The target is a diguanylate cyclase domain-containing protein from Clostridium botulinum.

Target sequence: MNKQRCDISIIFIDVDYFKEYNDNYGHIEGDKVLMKIGKSIINVAKKYSGVVGRYGGDEFIVLLNKVETSELKVIAMEISKEINKLKIEREYSHISKYQTVSIGVASIIPKEEEKIEDLINYGDKALYKSRENGRDCIYVWGEDLK

Starting minibinder sequence: SKEEAVSALKILKSVVSLFFKDFPDLKGPDLDKLAKYDKKSIEEALKELEKYEENTKDKEKKRAINILISFINSAVELFDE

All structures and effects described here come from computational predictions of the binding interface, not from measurements.

The first variant combines Phe19Lys, Arg63Lys, Ile67Val and Ser74Asn in the binder and is predicted to weaken binding. It cannot be placed reliably on the target, so its contacts are unknown. In the starting design, which remains the reference, Phe19 meets target Ile116, Arg63 forms salt bridges with target Glu59 and Asp124, and Ile67 lies against target Phe12, Tyr55, Ile61 and Ile120.

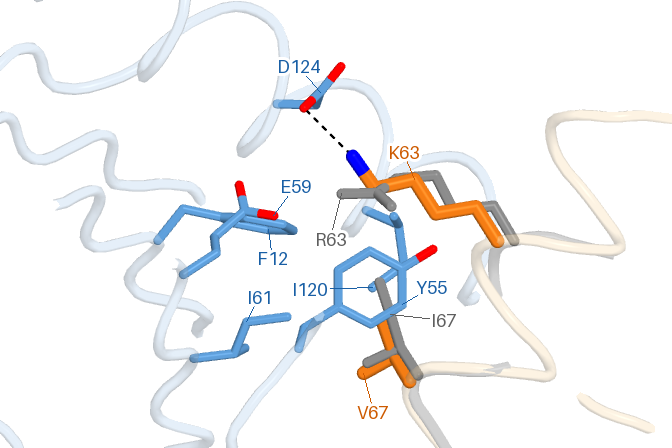
Arg63Lys and Ile67Val near target Tyr55, Glu59, Ile61 and Asp124, with old side chains gray, new ones orange and target residues blue. Here and below, any dashes link polar atoms that lie close in one sampled model; the text goes by what most predictions agree on, which may be fewer bonds.

With Asn66Arg in binder helix 4, the modelled interface improves. Asparagine only grazes target Tyr55, whereas the longer arginine hydrogen-bonds to it, a likely source of the gain. This variant becomes the reference.

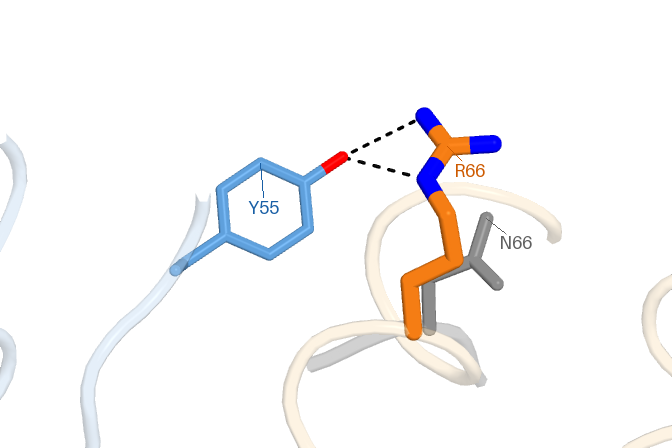
Asn66Arg beside target Tyr55.

Ser70Ile, one turn further along, is predicted to strengthen binding greatly. Serine scarcely reaches target Arg54 and Ile61, while isoleucine rests against target Gly53, Tyr55 and Ile61. Covering this largely nonpolar patch apparently outweighs the loss of the Arg66 hydrogen bond, and the substitution is kept.

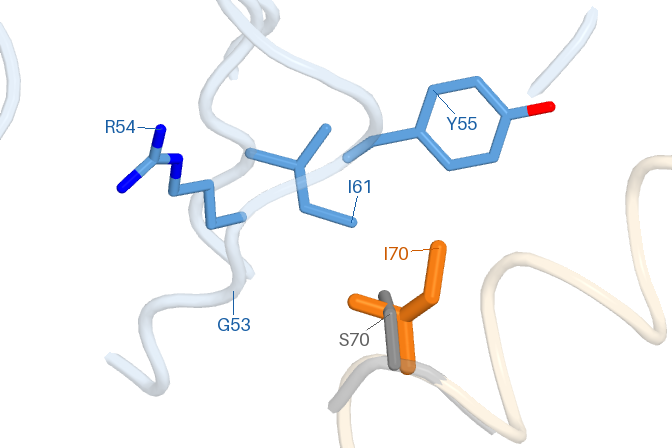
Ser70Ile with target Gly53, Arg54, Tyr55 and Ile61.

Lys21Arg, in binder helix 1, comes out behind in the prediction and is dropped. Neither side chain holds a steady target contact, so there is no direct explanation, although contacts shift elsewhere and binder Lys61 loses its salt bridge to target Glu117.

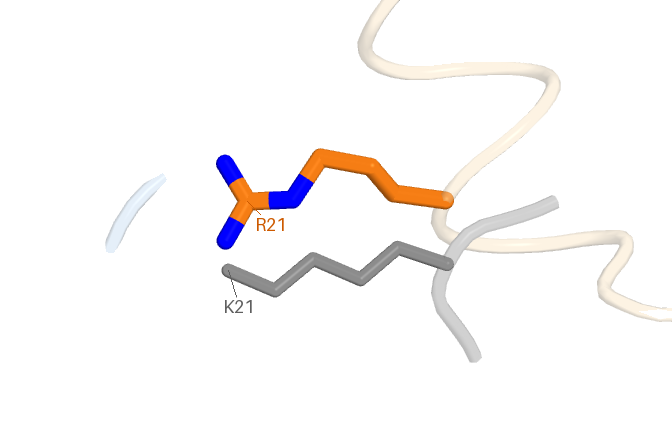
Lys21Arg, with no target residue near enough to draw.

When Glu4Tyr, Ile11Ser, Lys61Asn and Ile67Phe are introduced together, computed binding goes down. Tyr4 hydrogen-bonds to the backbone of target Gly50, and Phe67 extends to target Ile10. However, Ser11 largely withdraws from target Asn65, and Asn61 cannot keep the salt bridge to target Glu117. These effects cannot be separated, and the reference stands.

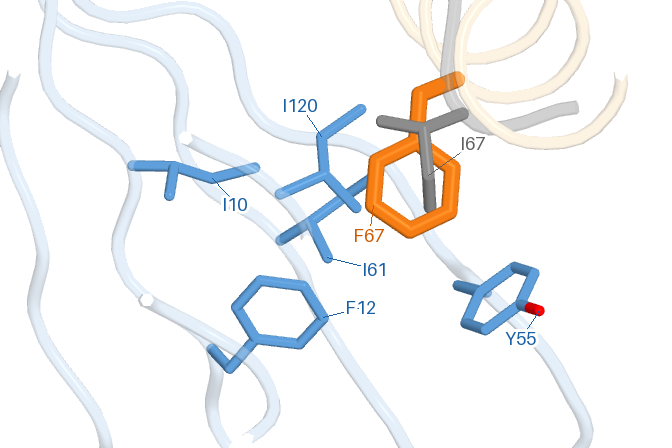
Ile67Phe among target Ile10, Phe12, Tyr55, Ile61 and Ile120.

The combination of Leu18Tyr, Glu60Pro, Ala64Leu and Ser74Asp is predicted to impair binding severely and is discarded. Tyr18 gains a hydrogen bond to target Asp7 but leaves target Pro110, while positions 60 and 74 lose their hydrogen bonds to target Asn121 and the Val52 backbone, respectively. Proline, which lacks an amide hydrogen, may also disturb helix 4.

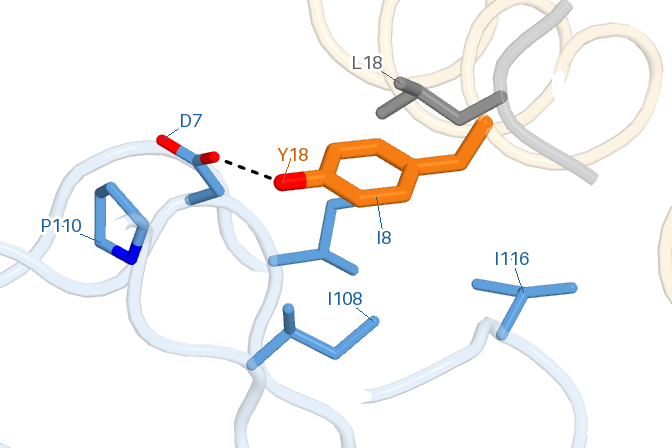
Leu18Tyr with target Asp7, Ile8, Ile108, Pro110 and Ile116.

Glu77Gln leaves computed binding essentially unchanged and is not adopted. This helix 4 position has no lasting target contact with or without its charge.

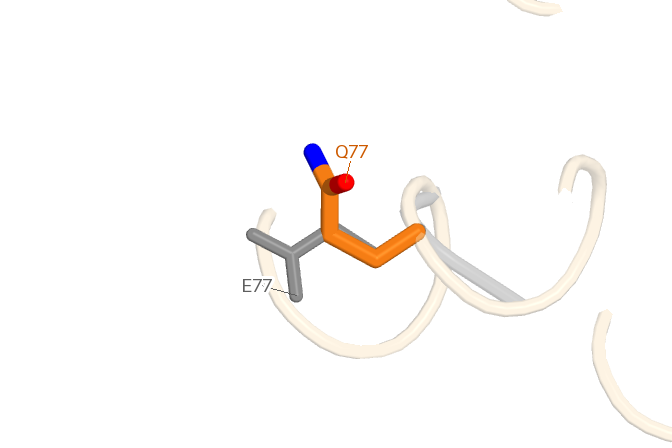
Glu77Gln, with no target residue within drawing range.

A variant carrying Ile11Thr, Ser14Ala, Val15Phe and Lys61Arg comes out ahead in the prediction. In helix 1, Thr11 keeps the contact with target Asn65, adds target Val51, Leu63 and Leu64, and hydrogen-bonds to the backbone of target Ser49. Phe15 retains target Ile8 and Ile116 while reaching on to Ile10 and Leu63. Ala14 makes only light contact, and Arg61 gives up the salt bridge to target Glu117. Fuller hydrophobic coverage plausibly outweighs that loss, and all four substitutions enter the reference.

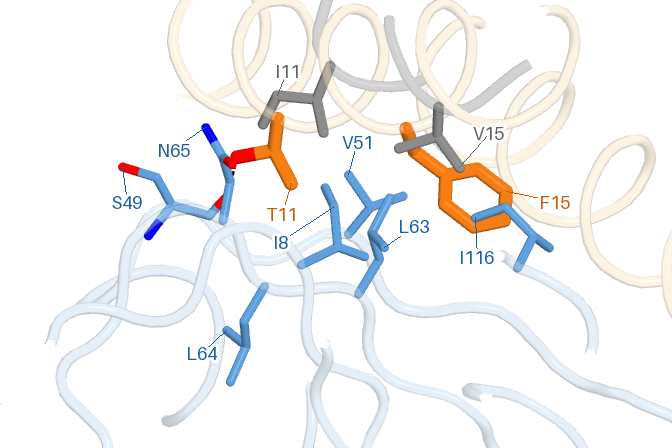
Ile11Thr and Val15Phe with target Ile8, Ser49, Val51, Leu63, Asn65 and Ile116.

With Phe15Leu, Leu18Phe, Phe23Met and Arg61Phe, the modelled interface deteriorates sharply. Phe18 and Phe61 gain contacts, but Leu15 falls short of target Ile8 and Ile10, and Met23, in a binder loop, lets go of target Ile116 and Glu117. The new aromatic rings apparently do not compensate for those removed, and the reference is retained.

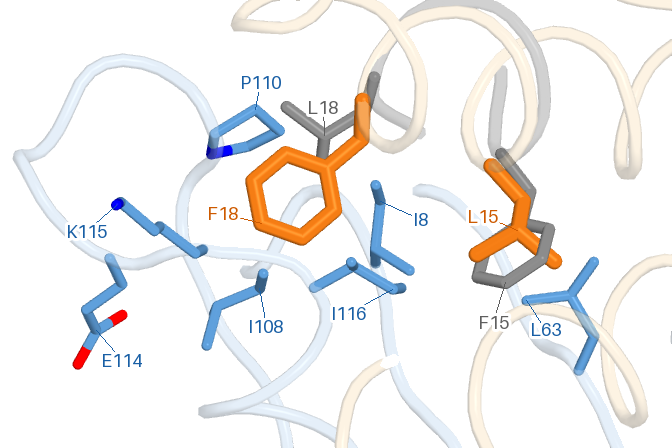
Leu18Phe and Phe15Leu near target Ile8, Leu63, Pro110 and Ile116.

Lys21Arg, now made in the updated reference, comes out about level in the prediction. Unlike lysine, the arginine here hydrogen-bonds to the backbone of target Pro110 and Glu114. Such bonds may do little more than replace those to water, and the substitution is not kept.

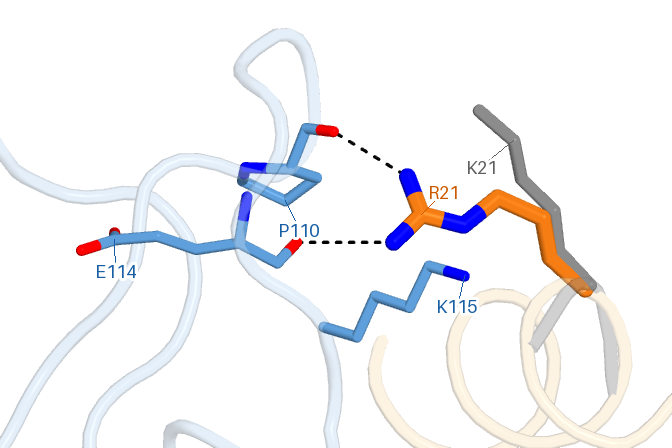
Lys21Arg beside target Pro110, Glu114 and Lys115.

Computed binding also holds steady with Phe23Tyr, which is not carried forward. The ring loses contact with target Glu117 but stays against target Ile116, suggesting that the nonpolar contact matters more.

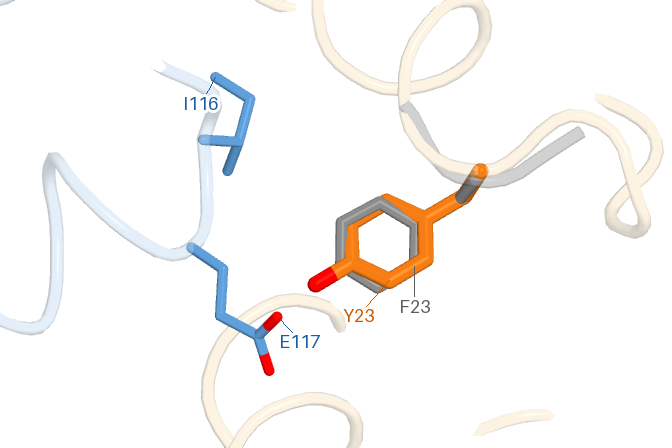
Phe23Tyr with target Ile116 and Glu117.

Ala64Val in helix 4 is predicted to weaken binding. Alanine merely brushes target Ile120, whereas valine engages target Ile116, Glu117 and Ile120. Binder Ser7, Thr11 and Phe19 lose contacts, however, so the extra bulk may shift the seating of helix 1. Alanine stays.

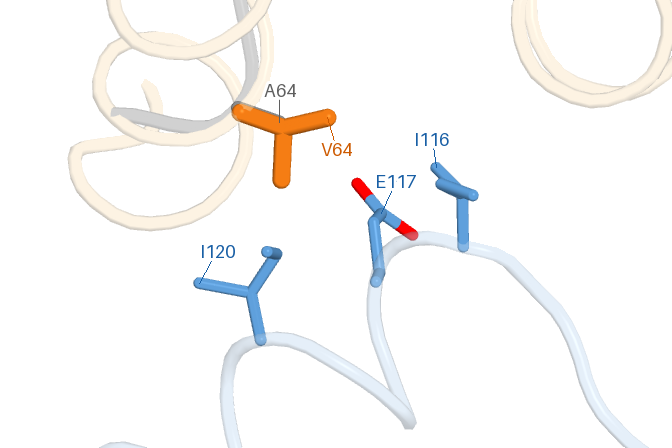
Ala64Val facing target Ile116, Glu117 and Ile120.

On making Phe23Trp, computed binding goes down. Tryptophan loses target Ile116 and only skims target Glu117, probably because its larger ring fits poorly where phenylalanine and tyrosine sit. The reference keeps Phe23.

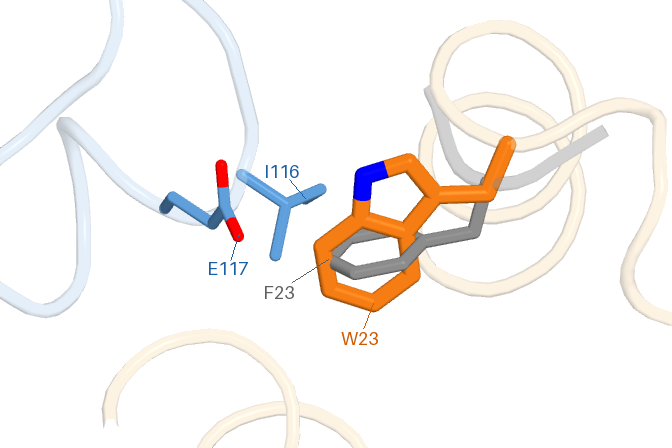
Phe23Trp with target Ile116 and Glu117.

Together, Leu12Tyr, Phe23His, Ile70Tyr and Ser74Leu come out far behind in the prediction and are set aside. Tyr12 gains contact with target Val51, and His23 and Tyr70 hydrogen-bond to target Glu117 and the Arg54 backbone, respectively. Yet His23 leaves target Ile116, Tyr70 leaves target Tyr55 and Ile61, and Leu74 lacks the hydroxyl that bonded to the target Val52 backbone. The new polar contacts seem a poor exchange.

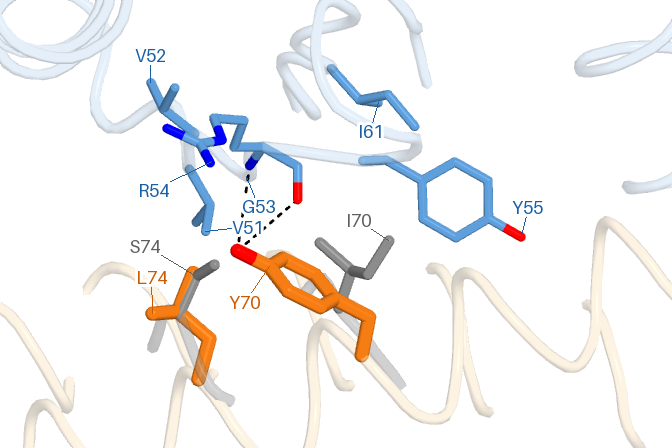
Ile70Tyr and Ser74Leu along target Val51 to Tyr55 and Ile61.

Ala5Gly makes no appreciable difference to the modelled interface and is not adopted. Neither residue at this helix 1 position steadily touches the target.

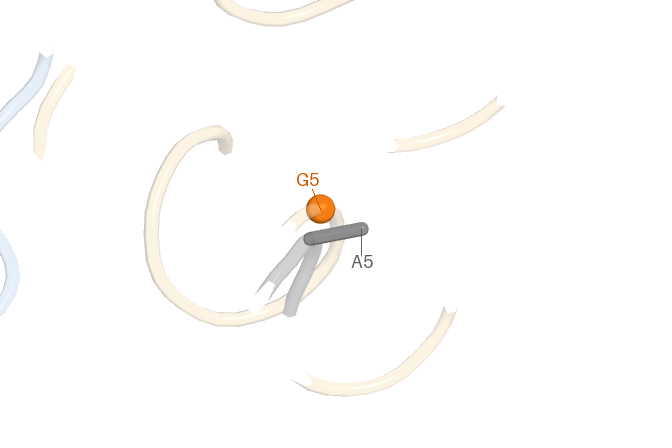
Ala5Gly, with no target residue close enough to show.

Phe15Leu on its own is predicted to impair binding. Leucine preserves the contacts with target Leu63 and Ile116 but not those with target Ile8 and Ile10. This isolates a contribution from Phe15, which is retained and probably has the reach to span the whole hydrophobic patch.

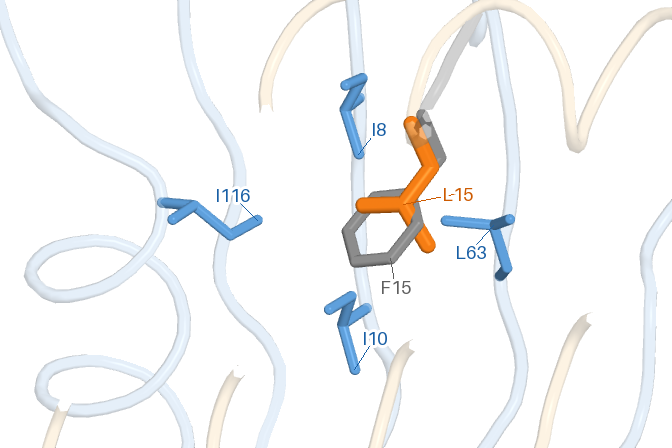
Phe15Leu among target Ile8, Ile10, Leu63 and Ile116.

With Asp22Val, late in helix 1, the modelled interface deteriorates. Valine still lies against target Lys115, but its side chain cannot accept the hydrogen bond from the target Ile116 backbone, which likely explains the decline. Aspartate remains.

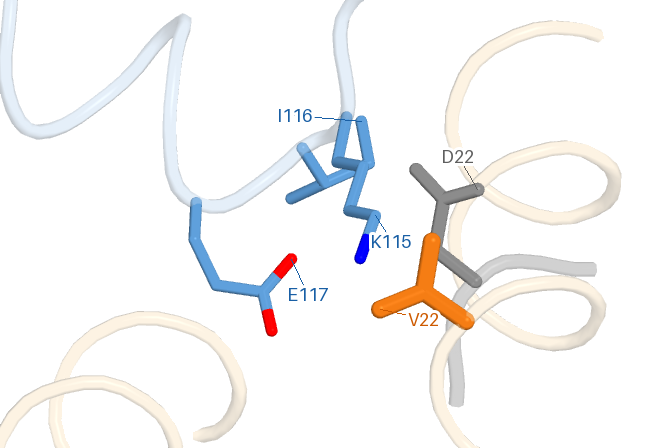
Asp22Val beside target Lys115, Ile116 and Glu117.

For Ala8Ser, Leu12Ile, Arg61Ala and Phe71Trp combined, computed binding goes down steeply. Ser8 and Ile12 settle against target Val51, Ala61 remains marginal, and Trp71 adds target Ile10 and a hydrogen bond to the target Ile61 backbone. Meanwhile, binder Ser7 loses target Ser49, and binder Thr11 loses target Leu64 and Asn65. The bulky tryptophan may displace helix 1, although it is not tested alone. None of these substitutions is kept.

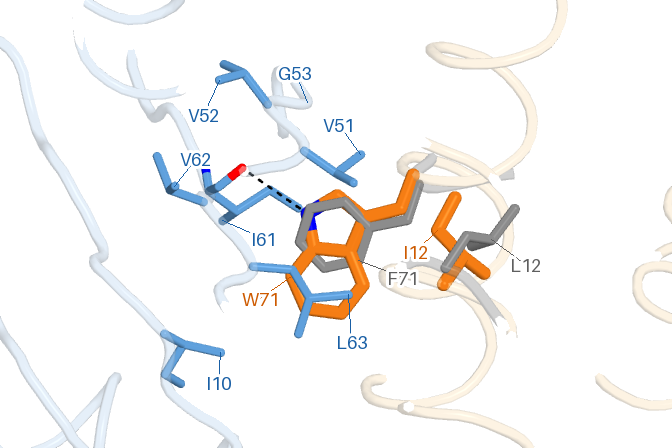
Phe71Trp and Leu12Ile with target Ile10, Val51, Ile61, Val62 and Leu63.

A variant with Ala8Asn, Glu60Asp, Arg66Leu and Ile67Val is predicted to weaken binding greatly and is rejected. Asn8 gains contact with target Val51, Asp60 stays peripheral, and Leu66 still meets target Tyr55. The shorter Val67 loses target Phe12 and Tyr55, a plausible cause that cannot be separated from the accompanying changes.

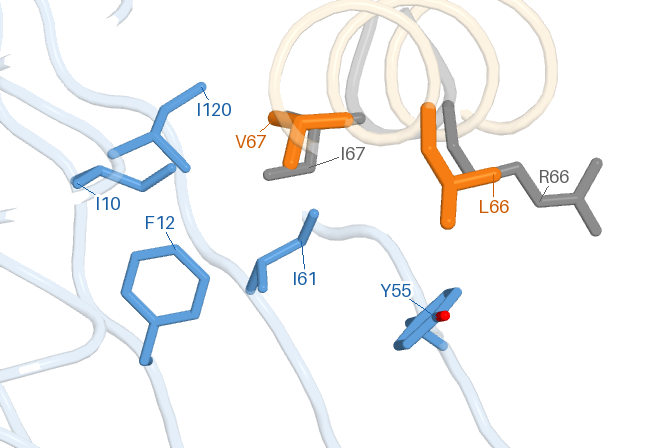
Ile67Val and Arg66Leu near target Phe12, Tyr55, Ile61 and Ile120.

The best design overall carries Ile11Thr, Ser14Ala, Val15Phe, Lys61Arg, Asn66Arg and Ser70Ile. It comes out far ahead of the start in the prediction, and its interface is modelled with confidence.

Final sequence: SKEEAVSALKTLKAFVSLFFKDFPDLKGPDLDKLAKYDKKSIEEALKELEKYEENTKDKERKRAIRILIIFINSAVELFDE

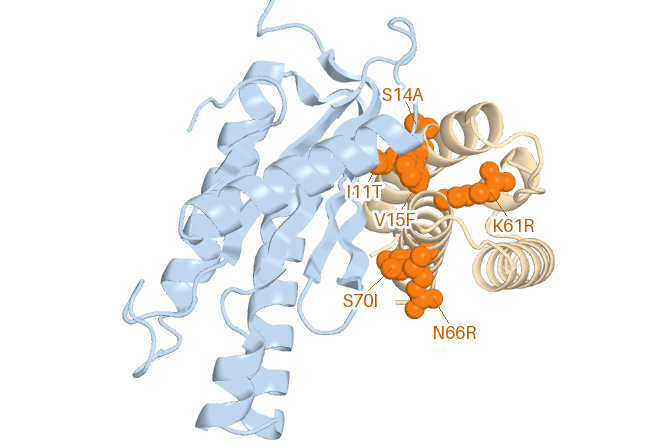
The final complex, with the target pale blue, the binder pale orange and side chains that differ from the start as orange spheres.

Against this target, the predictions favor closely fitted hydrophobic side chains on two binder helices. In helix 4, Ile67, Ile70 and Phe71 cover the target strands around Tyr55 and Ile61, with isoleucine at 70 giving the clearest gain. In helix 1, Phe15 spans target Ile8, Ile10, Leu63 and Ile116. Binder Leu18, Phe19 and a phenylalanine or tyrosine at loop position 23 also gather around target Ile116.

Around this core, the favored binder places arginine at 66 against target Tyr55, Arg63 against target Asp124 and Glu4 against target Lys46, while the short polar side chains of Thr11, Asp22 and Ser74 hydrogen-bond to the target backbone. Binder positions 5 and 77 tolerate the substitutions tried.

The predictions disfavor leucine at binder position 15, valine at 22 or 64 and tryptophan at 23. Resizing Ile67, Ile70 or Phe71 also looks unfavorable, though only combined variants support this. Added contacts or hydrogen bonds do not in themselves raise computed binding, particularly when existing hydrophobic contacts are given up.